Shaping a nanobody against a K-box protein from Solanum chilense

A histidine flanked by two leucines on one face of a helix marked the site studied here, on a K-box domain-containing protein from Solanum chilense. The site continued through a short loop onto the next helix, and the binder was a nanobody. Every structure and effect described was computed, and none was confirmed by experiment.

Target sequence: MDPATTERLSQINQRILNVENERRERQQKLHAFLEHVPAVFPELVEQRIQQLLNQIQTLEEEGRTLSRDKEDLIVRMAFRIRGGNN

Starting nanobody: QVQLQESGGGLVQAGGSLRLSCAASGRTSSIYTMGWFRQAPGKEREFVATILWSGGYTYYTDSVKGRFTISRDNAKNTVYLQMNSLKPDDTAVYYCAAQEGYPFRLVRPEGIDYWGQGTQVTVSS

Predicted starting complex, target first:
Amino acid sequence: MDPATTERLSQINQRILNVENERRERQQKLHAFLEHVPAVFPELVEQRIQQLLNQIQTLEEEGRTLSRDKEDLIVRMAFRIRGGNN
Amino acid sequence: QVQLQESGGGLVQAGGSLRLSCAASGRTSSIYTMGWFRQAPGKEREFVATILWSGGYTYYTDSVKGRFTISRDNAKNTVYLQMNSLKPDDTAVYYCAAQEGYPFRLVRPEGIDYWGQGTQVTVSS
């Protein structure tokens, strides 16, 4: 594997880890909120839940995109190795 | 005042799918949230999924996210749990749960006002 491809794979892997950590933090925060919902106006509770759910969804979508980008890089690398011998 | 009846459990091979149903009857207009918990032999009952008021918001424990989908049919007072890509670790008795009023403990068993009788889900390897 050439150095440029190794570096790009490393960068994708690092970003995947960071996105998953951020997602997990948001998930834990939402879970804790749902264990002990504060006695405030219901619309504020709904707003907070929706905010955290949206943040989690965005991070999950980013994670899926990164996973696809990683798989595409691995496939392209395998094809380049085979095609480079031609 | 609310009765919950689960159905849809059974034996399935790993990778398979099952759909659980929970029909609510009685004074269902007081229900604030509905959801699913599960209990494996020798373990405590644990949260799986919940659907928050009106069916607009759903929340899942991490181990089932992406594989399980909770939904609600308001016309039938029924909540469903579509379980895909089942694993042996999903083997448990699944309980339907409902909470009245404003939610102070949505994901803990102590916050649940009504329980169904449970339906067994067994996932073989």

Residues were numbered sequentially along each chain, without an antibody scheme. In the starting model, the binder's CDR2 loop spanned both helices, CDR3 lay along the target's Leu34 to Pro42, and framework residues met its Arg23, Gln27 and Glu60. Each design was compared with the baseline, the best design up to that point.

The first change was p.Tyr102Met in CDR3, where tyrosine had rested on the target's Val37, Pro42 and Val45 and hydrogen-bonded to its Val40 backbone. The variant was predicted to bind about as well, and was not kept. Methionine retained only the Pro42 contact, suggesting that the hydrogen bond was dispensable.

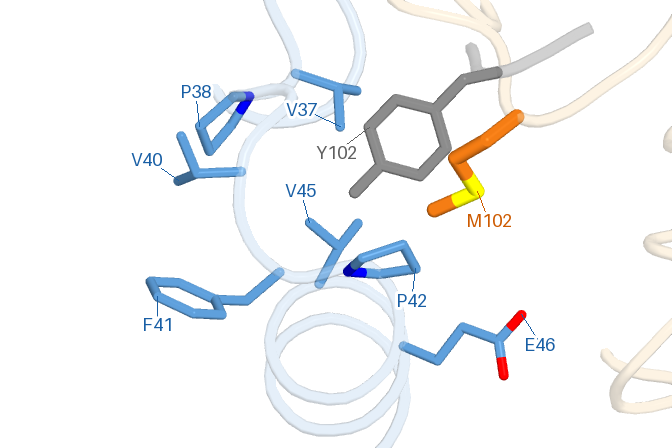
Binder change p.Tyr102Met near the target's Val37, Pro42 and Val45, with the old side chain gray, the new one orange and target residues blue. In every panel, a dashed line is a polar contact in that particular model; the description keeps to bonds found in a majority of the models.

The change p.Arg105Ser replaced a CDR3 arginine that only grazed the target's Leu34 and Glu35. Predicted binding improved, and this design became the baseline. Serine hydrogen-bonded to the backbone of both residues and sat against Glu35, although the binder's Trp53 lost its packing on the target's Glu46. A short polar side chain probably suited the exposed backbone at this helix end.

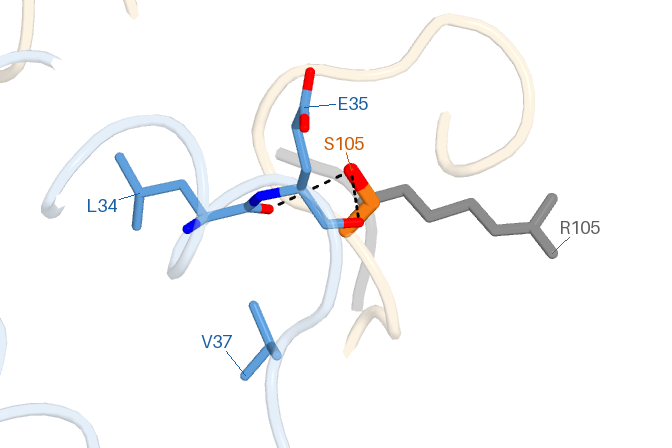
p.Arg105Ser beside the target's Leu34, Glu35 and Val37.

Next came p.Leu52Ile/p.Thr58Val/p.Tyr102Met. In this baseline, Leu52 and Thr58 of CDR2 brushed the target's Glu46 and Leu53, respectively, while Tyr102 lay on its Pro42. With these changes the nanobody became a tighter binder in the model, and all three were carried forward. Ile52 settled on the target's Ile49, Val58 stayed peripheral, and Met102 covered Val37, Pro42 and Val45. Better hydrophobic packing was a plausible cause, but no single change could be credited, and methionine alone had earlier been neutral.

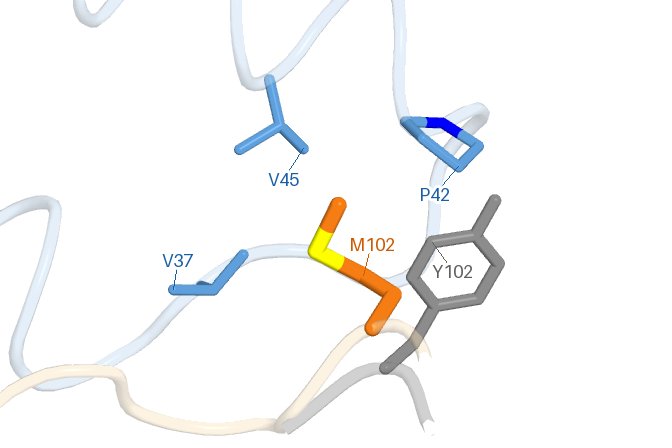
p.Tyr102Met against the target's Val37, Pro42 and Val45.

The change p.Gln99Asn shortened a CDR3 residue with no steady target contact. The variant was expected to bind about as well, so the baseline stood. Asparagine also stayed clear of the target, and the loss of the binder's Met102 contact with Pro42 carried no evident cost.

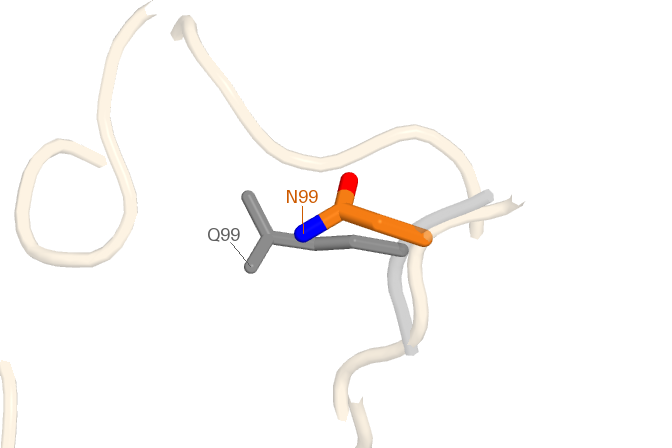
p.Gln99Asn, with no target residue close enough to be drawn.

Its neighbour, altered in p.Glu100Val, likewise had no steady contact. Computed binding persisted essentially unchanged, and the change was set aside. Valine did not engage the target either, which probably explained why removing the charge mattered little.

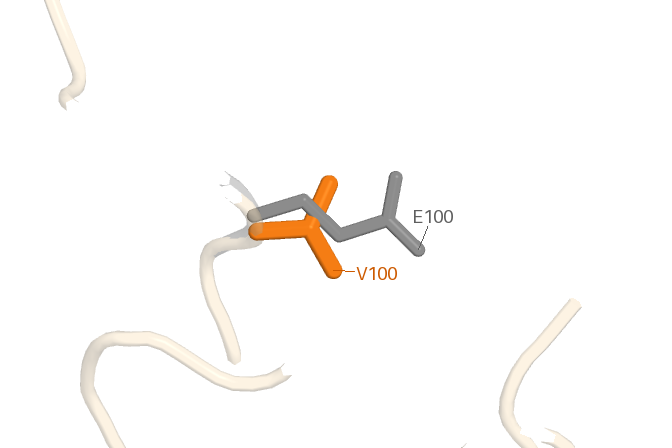
p.Glu100Val, with no target residue within drawing range.

In p.Tyr59Phe/p.Phe104Leu/p.Ser105Arg, the CDR2 tyrosine had hydrogen-bonded to the target's Gln27 and His31 and packed against Leu30, His31 and Leu34. Phe104 had paired backbone to backbone with the target's Val37, and Ser105 had held the helix end. The nanobody became a far weaker binder in the prediction, and the design was discarded. It could not be placed reliably on the target. Losing the tyrosine hydroxyl may have mattered, though the other changes could not be excluded.

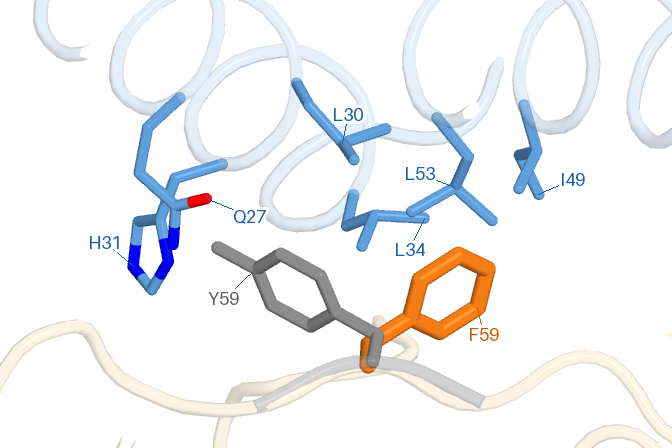
p.Tyr59Phe, overlaid on the baseline pose, near the target's Gln27, Leu30, His31 and Leu34.

The design p.Ser54Ile/p.Tyr59Thr replaced the same tyrosine and a CDR2 serine that hydrogen-bonded to the target's Glu46. It was predicted to bind far worse and was dropped. No dependable pose emerged. Isoleucine lacked a side-chain donor, and threonine was probably too short to cover the tyrosine's patch.

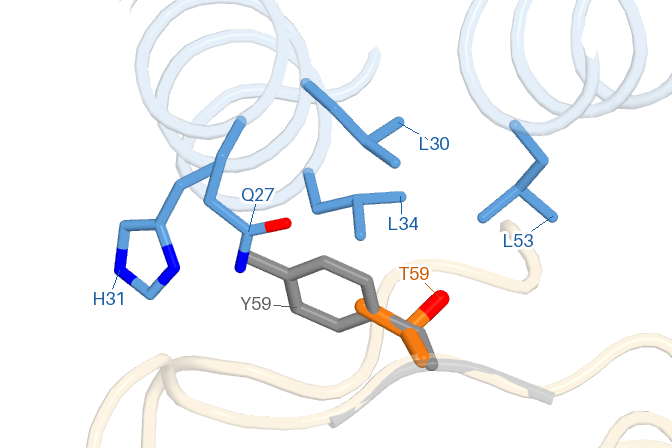
p.Tyr59Thr, overlaid on the baseline pose, facing the target's Gln27, His31 and Leu34.

In p.Tyr57Asp/p.Phe104Tyr, the original Tyr57 of CDR2 had hydrogen-bonded to the target's Gln50 and leaned on Gln50 and Leu53, while Phe104 supplied the backbone link to Val37. Predicted binding deteriorated sharply, leaving the baseline in place. The binding mode was uncertain. Aspartate may have suited neither the nonpolar Leu53 nor the nearby acidic Glu46, although its effect was not isolated.

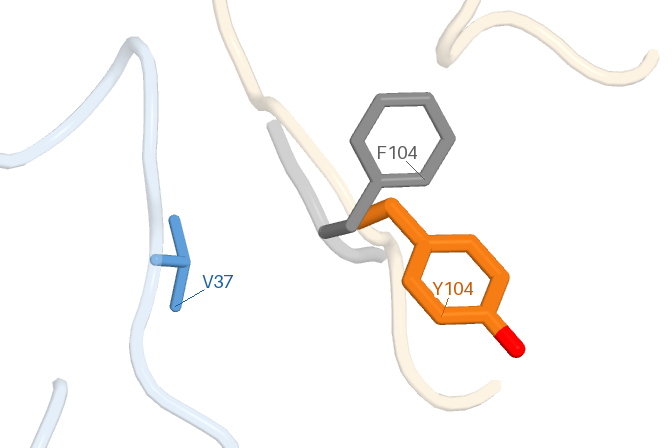
p.Phe104Tyr, overlaid on the baseline pose, beside the target's Val37.

The design p.Tyr59His/p.Ser105Asn/p.Arg108Leu altered the tyrosine on the target's His31 and two CDR3 residues resting on its Glu35. The nanobody became a weaker binder in the model and was not retained. It also docked differently: His59 met the target's Leu53 and Asn54 and hydrogen-bonded to Gln57, Asn105 lay on Glu60, and Leu108 on Glu60 and Arg64. Together, the changes had apparently loosened the hold on the original site.

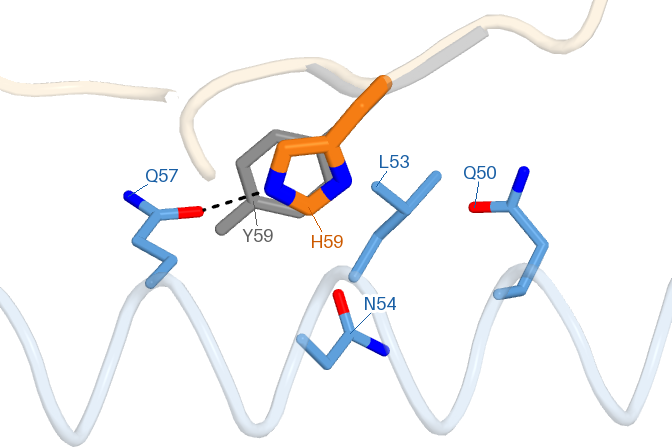
p.Tyr59His, with the old binder overlaid on the new pose, near the target's Leu53, Asn54 and Gln57.

The change p.Ile52Pro removed the side chain that lay on the target's Ile49. The variant was computed to bind about as well and was not adopted. Proline made no steady contact, the binder's Ser54 lost its bond to Glu46, and its Tyr57 left Gln50. However, Tyr57 moved onto the target's Ile49 and Leu106 reached its Val37, perhaps compensating.

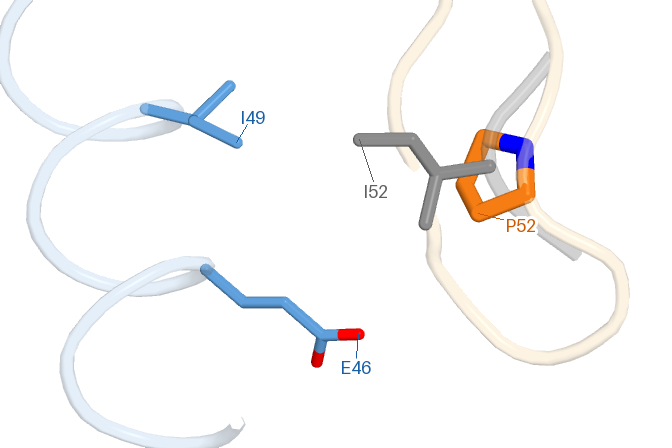
p.Ile52Pro near the target's Glu46 and Ile49.

The design p.Ser54Glu/p.Tyr57Phe replaced the binder's hydrogen-bonding partners for the target's Glu46 and Gln50. Predicted binding deteriorated, and the baseline remained. Glu54 found no steady partner, Phe57 packed on Glu46 and Gln50 but not Leu53, and the binder's Ile52 left Ile49. Reduced hydrophobic contact, or repulsion between the glutamates, might have been responsible.

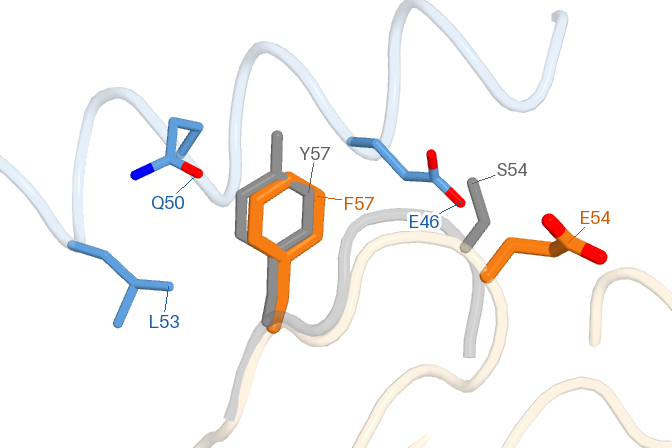
p.Ser54Glu/p.Tyr57Phe opposite the target's Glu46, Gln50 and Leu53.

In p.Tyr57Lys/p.Ser105Asp/p.Leu106Tyr, Tyr57 had contacted the target's Gln50 and Leu53, Ser105 its Leu34 and Glu35, and Leu106 had both packed on Leu34 and paired with its backbone. The nanobody was predicted to become a much weaker binder and was set aside. Its position could not be established. Aspartate beside the target's Glu35 and a bulkier ring at 106 were both possible liabilities.

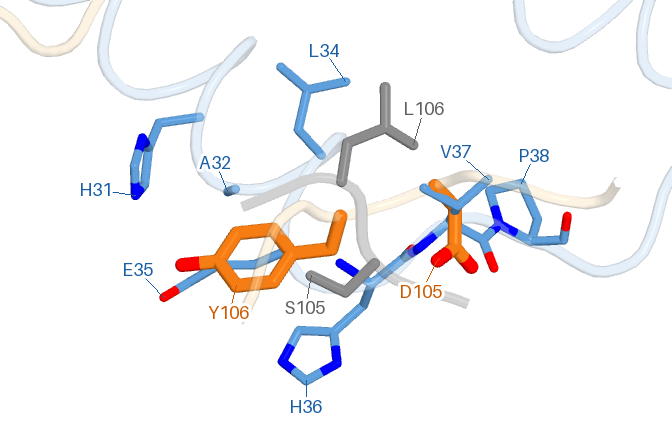
p.Ser105Asp/p.Leu106Tyr, overlaid on the baseline pose, around the target's Leu34, Glu35 and Val37.

The design p.Tyr57Met/p.Gln99Asn again replaced the tyrosine on the target's Gln50 and Leu53, along with the non-contacting glutamine. It was predicted to bind better and became the baseline. Met57 extended across the target's Glu46, Ile49, Gln50 and Leu53, while the hydrogen bonds from binder positions 54 and 57 disappeared. Since p.Gln99Asn alone had been neutral, the gain probably came from the flexible, nonpolar methionine fitting along the helix.

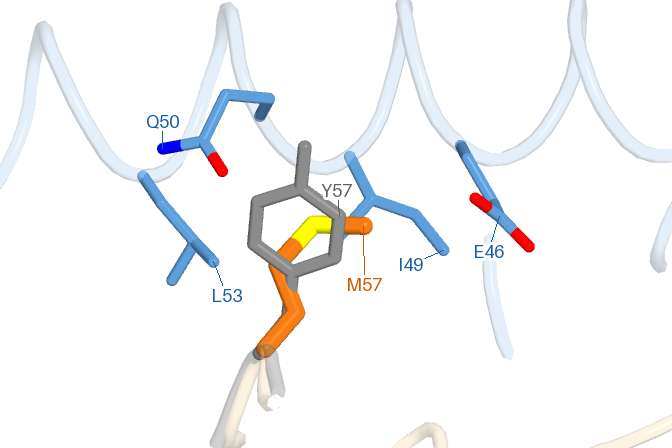
p.Tyr57Met along the target's Glu46, Ile49, Gln50 and Leu53.

Before p.Ile52Leu/p.Ser54Glu/p.Pro103Phe, Ile52 now rested on the target's Glu46, Ser54 had no steady contact, and Pro103 of CDR3 skimmed Val37. Computed binding deteriorated greatly, and the changes were dropped. Leu52 and Phe103 only grazed Ile49 and Val37, respectively, and Glu54 remained unpaired. The binder's Met102 lost Val37 and its Leu106 stopped packing on Leu34, suggesting that proline might have helped shape CDR3.

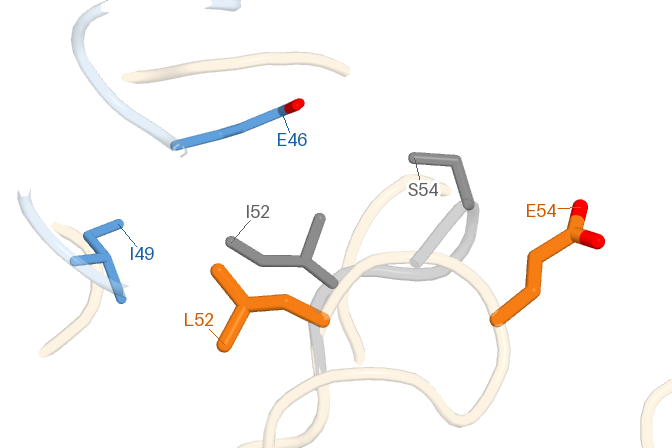
p.Ile52Leu/p.Ser54Glu near the target's Glu46 and Ile49.

The design p.Phe104Trp/p.Leu106Trp enlarged the two residues whose backbones paired with the target's Val37 and Leu34. The nanobody became a far weaker binder in the prediction, so the baseline held. No trustworthy pose resulted, possibly because the large rings prevented the close approach that backbone pairing required.

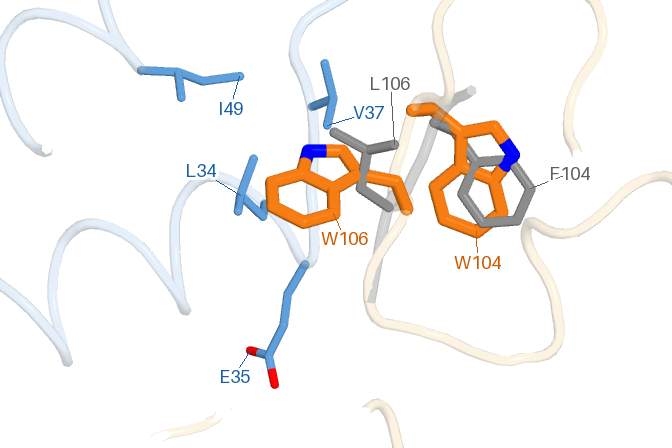
p.Phe104Trp/p.Leu106Trp, overlaid on the baseline pose, beside the target's Leu34, Glu35 and Val37.

In p.Val58Trp/p.Tyr59Ser/p.Leu106Val, Val58 had lightly touched the target's Leu53, Tyr59 had bridged Gln27 and His31, and both Tyr59 and Leu106 had covered Leu34. The variant was predicted to bind far worse and was not kept. Its pose was unresolved, and shrinking both side chains over Leu34 offered one explanation.

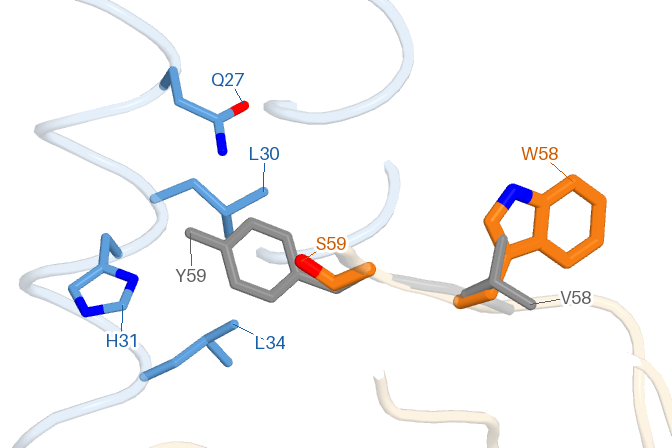
p.Val58Trp/p.Tyr59Ser, overlaid on the baseline pose, near the target's Gln27, Leu30, His31 and Leu34.

The best design overall carried p.Leu52Ile/p.Tyr57Met/p.Thr58Val/p.Gln99Asn/p.Tyr102Met/p.Arg105Ser. It was predicted to bind far better than the starting nanobody, with a confidently modelled interface.

Final nanobody: QVQLQESGGGLVQAGGSLRLSCAASGRTSSIYTMGWFRQAPGKEREFVATIIWSGGMVYYTDSVKGRFTISRDNAKNTVYLQMNSLKPDDTAVYYCAANEGMPFSLVRPEGIDYWGQGTQVTVSS

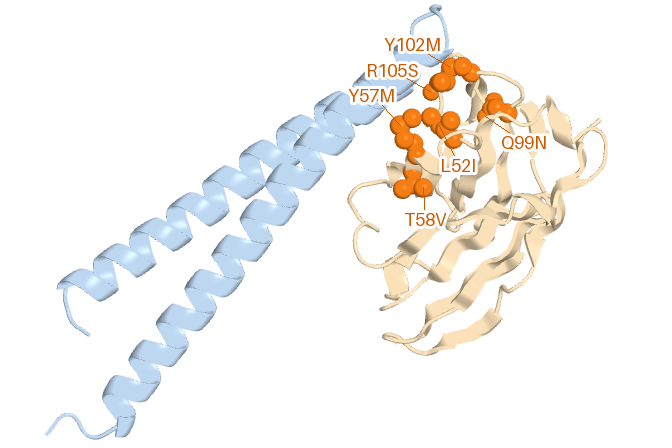
The final complex, with the target pale blue, the binder pale orange and side chains differing from the start as orange spheres.

The predictions favored a binder with a small hydrogen-bonding serine at 105 against the target's helix end, and a flexible, nonpolar methionine at 57 along its Ile49 and Leu53. They also favored keeping Tyr59 over the target's Gln27, His31 and Leu34, and Phe104 and Leu106 for backbone pairing. Every design replacing any of these three fared worse, although always with several changes at once. The binder's Asp62 and Lys65 formed untested salt bridges with the target's Arg23 and Glu60. Position 102 accepted methionine or tyrosine, while 52, 99 and 100 tolerated the single changes tried. On the evidence of combined changes, the predictions argued against acidic residues at 54, 57 or 105, charge of either sign at 57, and added bulk at 103, 104 or 106.